# Designing a minibinder for a manganese transport regulator

The binder covers a mostly helical surface of the manganese transport regulator from Ruminiclostridium cellobioparum, along with a neighbouring glycine-rich loop.

Target sequence: MLSNSKIKYLICVYKLSNGGGPVKSVDIANTLSVTKYSVFKMLKYFAEIGLIEKQHYGQVHLTPEGIRKANSLYTEYVILYTFFTKYLNVSAEVAEDDAIACIGVLSSQSIDRISNHIFN

Starting binder, 71 residues: MKKLKKVLKEVLKKIKYKSNKEEIRIFFLFAMNSFEQGILSEEEVKKLIFKTLFFQGGFSKEEIEEFIKKL

Nothing here is measured: the structures are modelled, and each effect rests on a computed assessment of the interface. Every step changes the baseline, the best binder so far.

## Step 1

Isoleucine in place of Phe30 comes with arginine in place of Ser34. Phe30 rests against target Tyr14, Gly19, Gly20, Leu62 and Ile67; Ser34 hydrogen-bonds to target Asn71. Is predicted binding diminished?

Yes, and the binder has no reliable placement. Losing the ring or crowding Asn71 could be responsible.

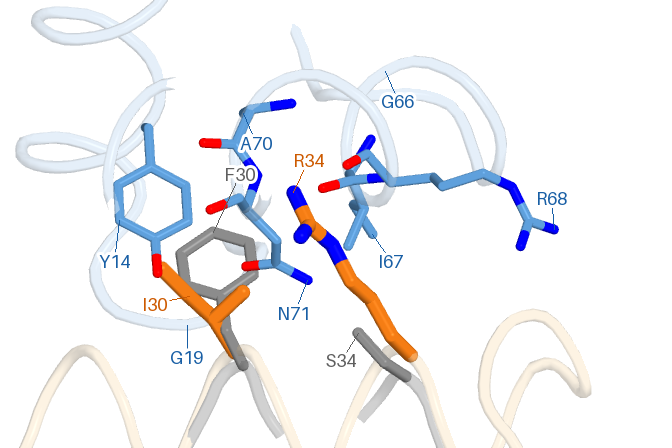
Ile30 and Arg34, overlaid on the baseline pose near target Tyr14, Ile67 and Asn71, with old side chains gray, new ones orange and target residues blue. Dashes in these pictures mark polar contacts in a single prediction; some don't hold up in repeat predictions, and the text doesn't count them.

## Step 2

Asn33 only grazes target Gly19, Gly20 and Ile67. Weaker or stronger: the binder with tyrosine in place of Asn33?

Weaker, as modelled. The pose becomes uncertain, leaving no contacts to explain why.

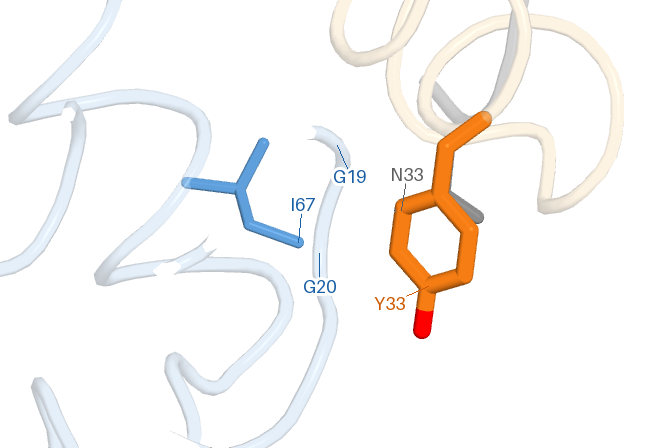
Tyrosine in place of Asn33, beside target Gly19, Gly20 and Ile67.

## Step 3

Phe55 lies against target Ile79, Thr82, Ser115 and Ile118. Would skipping tyrosine in place of Phe55 mean missing a better binder?

No; predicted binding declines, with no dependable pose. The added hydroxyl may lack a partner in this baseline.

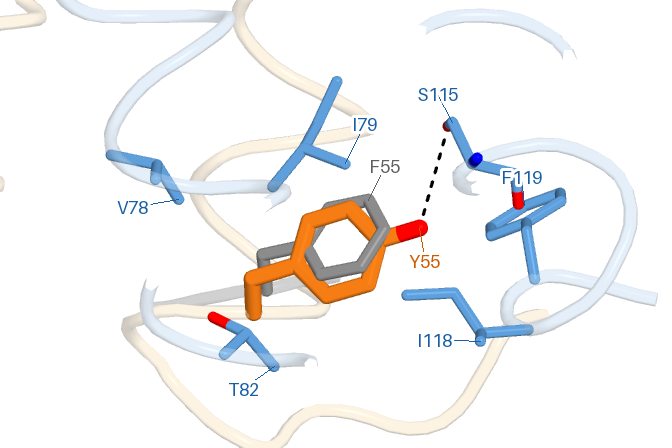
Tyrosine in place of Phe55, near target Ile79, Thr82 and Ser115.

## Step 4

Phe30 spans the patch around target Tyr14 and Ile67. What does valine in place of Phe30 do to binding?

It impairs predicted binding and unsettles the pose. Valine is probably too short to cover this patch.

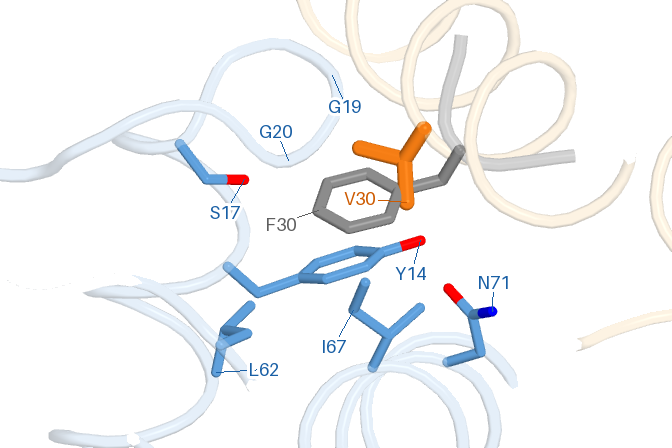
Valine in place of Phe30, near target Tyr14, Leu62 and Ile67.

## Step 5

This step puts glutamate in place of Phe30, glutamine in place of Asn33 and lysine in place of Phe55. Phe30 and Asn33 meet the target's glycine loop, and Phe55 its Ile79. Is this a weaker binder?

Yes, in the prediction, and its position is unclear. Charges on largely nonpolar patches are a plausible cause.

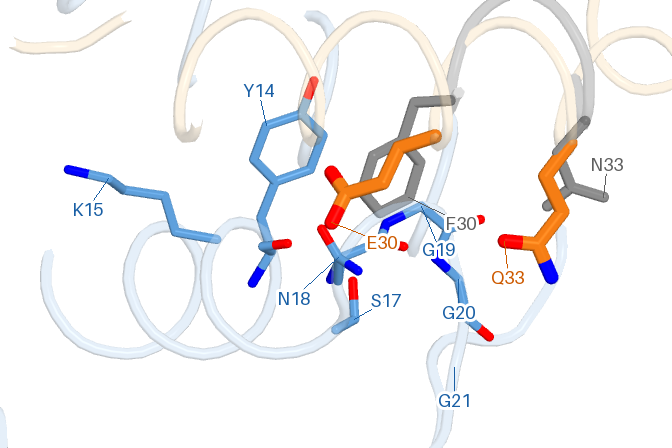
Glu30 and Gln33, overlaid on the baseline pose near target Tyr14, Gly19 and Gly20.

## Step 6

Here phenylalanine stands in place of Arg25, alanine in place of Ser34 and isoleucine in place of Leu40. Arg25 and Ser34 hydrogen-bond to target Asn18 and Asn71 respectively; Leu40 brushes target Arg68 and Asn71. Is computed binding diminished?

Yes, and no trustworthy complex emerges. Neither Phe25 nor Ala34 can make a side-chain hydrogen bond, which may matter.

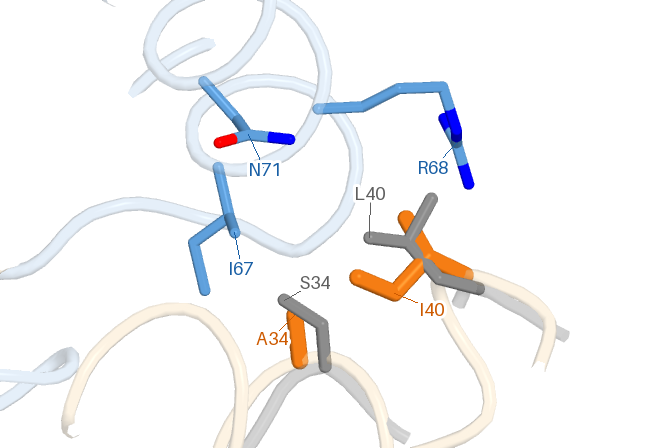
Ala34 and Ile40, near target Ile67, Arg68 and Asn71.

## Step 7

Ile26 skims target Tyr14, Lys15 and Asn18, Phe50 meets target Phe119, and Gln56 hydrogen-bonds to target Tyr74 while touching Val78. Weaker or stronger: aspartate in place of Ile26, histidine in place of Phe50 and tyrosine in place of Gln56?

Weaker, by prediction. Without a credible pose, no single change can be blamed.

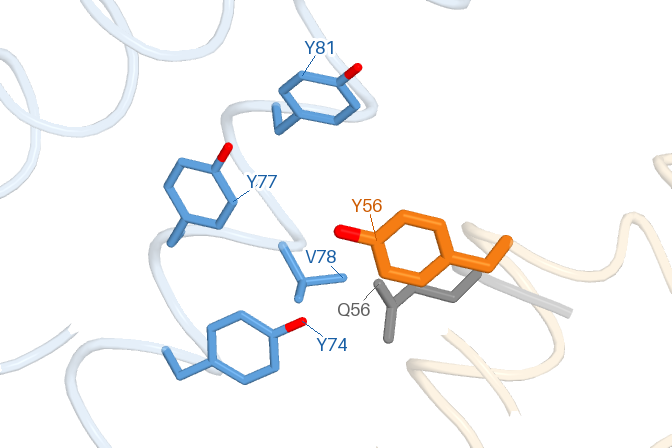
Tyrosine in place of Gln56, near target Tyr74, Val78 and Tyr81.

## Step 8

Consider aspartate in place of Glu22, tryptophan in place of Phe30 and leucine in place of Asn33. Glu22 just reaches target Asn18; the others meet the target's glycine loop and Ile67. Would dropping this variant forfeit a better binder?

No; modelled binding declines and the placement is doubtful. Tryptophan may be too bulky, though it is not tested alone.

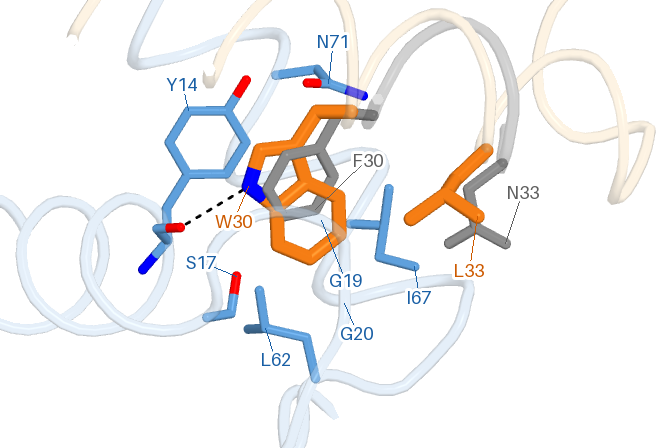
Trp30 and Leu33, near target Tyr14, Gly19 and Ile67.

## Step 9

Arg25 hydrogen-bonds to target Asn18, and Phe55 covers target Ile79. What do threonine in place of Arg25 and threonine in place of Phe55 do together?

They impair predicted binding, and the model finds no convincing arrangement. Both replacements probably lack the necessary reach.

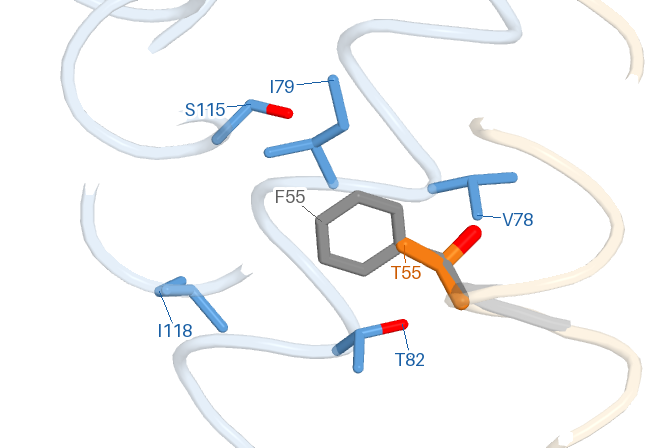
Thr55, overlaid on the baseline pose near target Ile79, Thr82 and Ser115.

## Step 10

Arg25 bonds to target Asn18, while Leu48 leans on target Thr75. Do glutamine in place of Arg25 and aspartate in place of Leu48 make a weaker binder?

Yes, a weaker one is predicted, with an unresolved pose. Burying aspartate's charge could contribute.

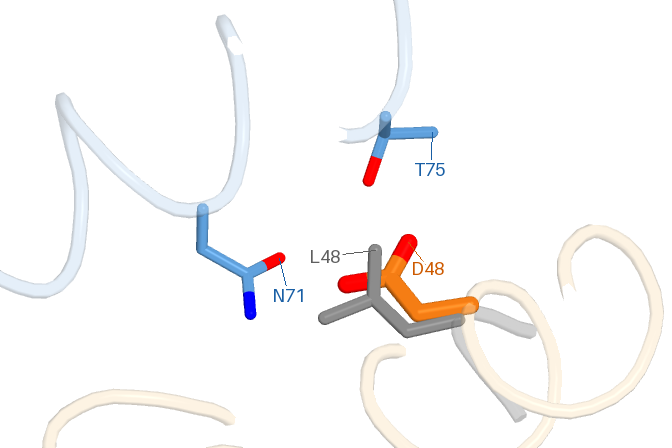
Aspartate in place of Leu48, near target Asn71 and Thr75.

## Step 11

This step puts glutamine in place of Ala31, tyrosine in place of Phe55 and valine in place of Gln56. Ala31 has no consistent contact, Phe55 covers target Ile79, and Gln56 meets target Tyr74 and Val78. Is predicted binding diminished?

No; it is enhanced, and this becomes the baseline. Gln31 hydrogen-bonds to target Tyr14 and Asn71. Tyr55 sits against target Ile79, Ser115 and Phe119 and hydrogen-bonds to Asn116, while Val56 meets target Val78 and Ile79.

Elsewhere, binder Glu23, Ile26 and Lys51 gain packing, while Ser34, Leu48 and Phe50 lose contacts. Since Tyr55 alone fares worse, its companions may shift the binder so that the hydroxyl finds a partner.

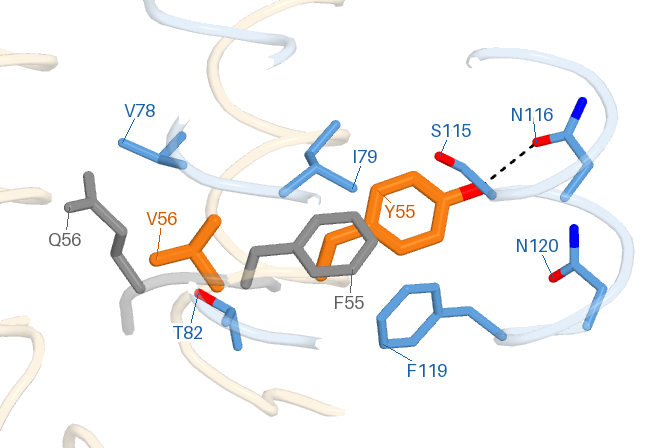
Tyr55 and Val56, near target Val78, Ile79, Asn116 and Phe119.

## Step 12

Arg25 still hydrogen-bonds to target Asn18. Weaker or stronger: glutamate in place of Arg25?

Weaker, as computed. Glu25 makes no lasting contact. The binder also loses Ile26's packing with target Lys15, Gln31's bond to target Tyr14 and Val56's packing with target Ile79. Arginine's long hydrogen-bond donor apparently steadies the wider interface.

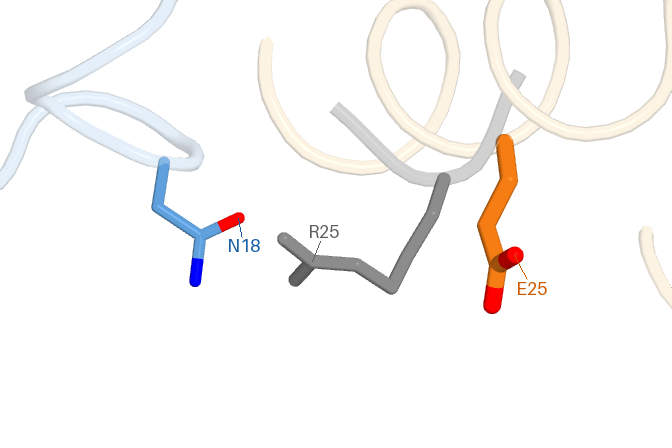
Glutamate in place of Arg25, near target Asn18.

## Step 13

Glu23 now lies against target Val78. Would skipping methionine in place of Glu23 mean missing a better binder?

Yes; predicted binding improves greatly, so it joins the baseline. Met23 contacts target Val78 and Tyr81. A flexible, nonpolar chain likely suits these neighbours better than a carboxylate, which is costly to remove from water.

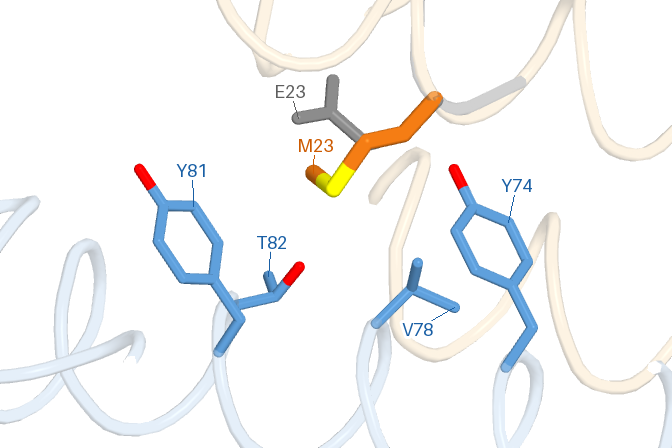
Methionine in place of Glu23, near target Val78 and Tyr81.

## Step 14

Ile26 nestles against target Tyr14, Lys15 and Tyr74. What does glycine in place of Ile26 do?

It severely impairs predicted binding. Gly26 keeps no stable contact, probably leaving a cavity, and glycine may also loosen the binder's helix.

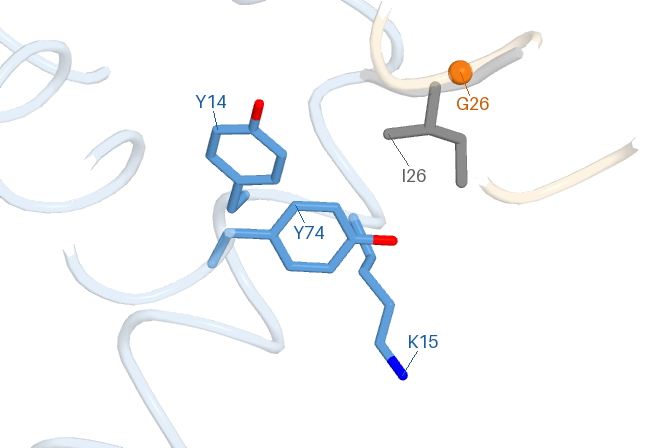
Glycine in place of Ile26, near target Tyr14, Lys15 and Tyr74.

## Step 15

Take histidine in place of Asn20, tryptophan in place of Gln31 and glutamate in place of Ile39. Asn20 hydrogen-bonds to target Thr82, and Gln31 to target Tyr14 and Asn71. Ile39 rests on target Pro64, Ile67 and Arg68, with a backbone bond to Arg68. Is this a weaker binder?

Yes, far weaker in the model, with no secure placement. Disrupted hydrogen bonds and lost nonpolar packing could both contribute.

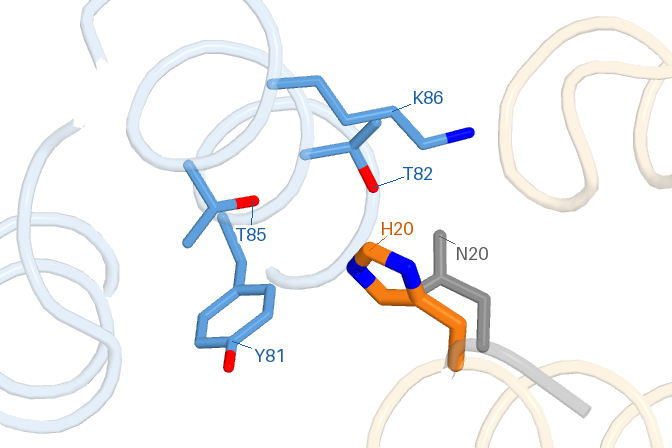
Histidine in place of Asn20, near target Tyr81, Thr82 and Lys86.

## Step 16

Tyrosine in place of Asn33 comes with valine in place of Thr52. Asn33 now touches target Gly19 and hydrogen-bonds to its backbone; Thr52 has no regular partner. Is predicted binding diminished?

No; it is enhanced, and both changes stay. Tyr33 lies over target Gly19, Gly20 and Ile67, Val52 grazes target Thr75 and Val78, and binder Phe27 loses contact with target Tyr74. Glycines leave room for a flat ring, but Tyr33 alone fares worse in step 2, so any benefit presumably depends on Val52 or the intervening changes.

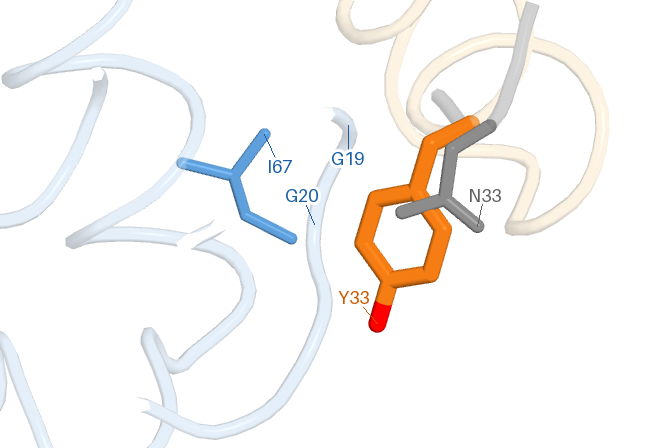
Tyrosine in place of Asn33, beside target Gly19, Gly20 and Ile67.

## What this target wants

The best design carries Met23, Gln31, Tyr33, Val52, Tyr55 and Val56. Its modelled interface is confident, and its predicted binding is far better than the starting binder's.

Final binder: MKKLKKVLKEVLKKIKYKSNKEMIRIFFLFQMYSFEQGILSEEEVKKLIFKVLFYVGGFSKEEIEEFIKKL

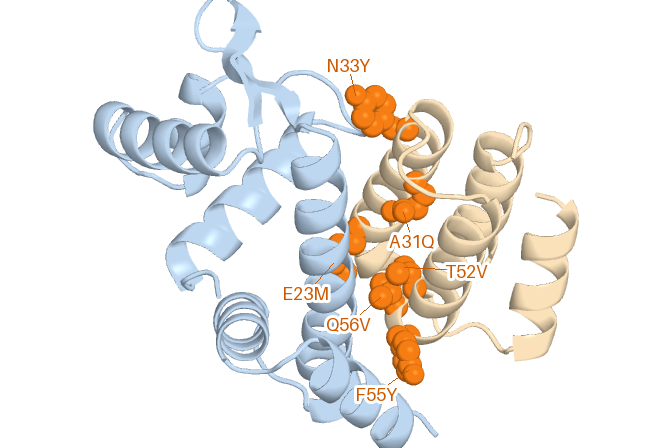
The final complex, with the target pale blue, the binder pale orange and changed side chains as orange spheres.

The predictions favor nonpolar packing along the target's helices: binder Met23 against Val78 and Tyr81, Ile26 between Tyr14 and Tyr74, Phe30 over Leu62, Ile67 and the glycine loop, Ile39 beside Pro64, and Val56 against Val78 and Ile79. Tyrosines at binder positions 33 and 55 are favored only alongside other changes.

Polar partners complete the modelled fit: binder Arg25 for target Asn18, Gln31 for target Tyr14 and Asn71, and Lys51 for target Asp112. Binder Tyr17, Ser19 and Asn20 hydrogen-bond to target Tyr87, Lys86 and Thr82 respectively.

The predictions argue against shrinking binder Ile26 or Phe30, reversing Arg25's charge, or placing charged side chains on the nonpolar patches.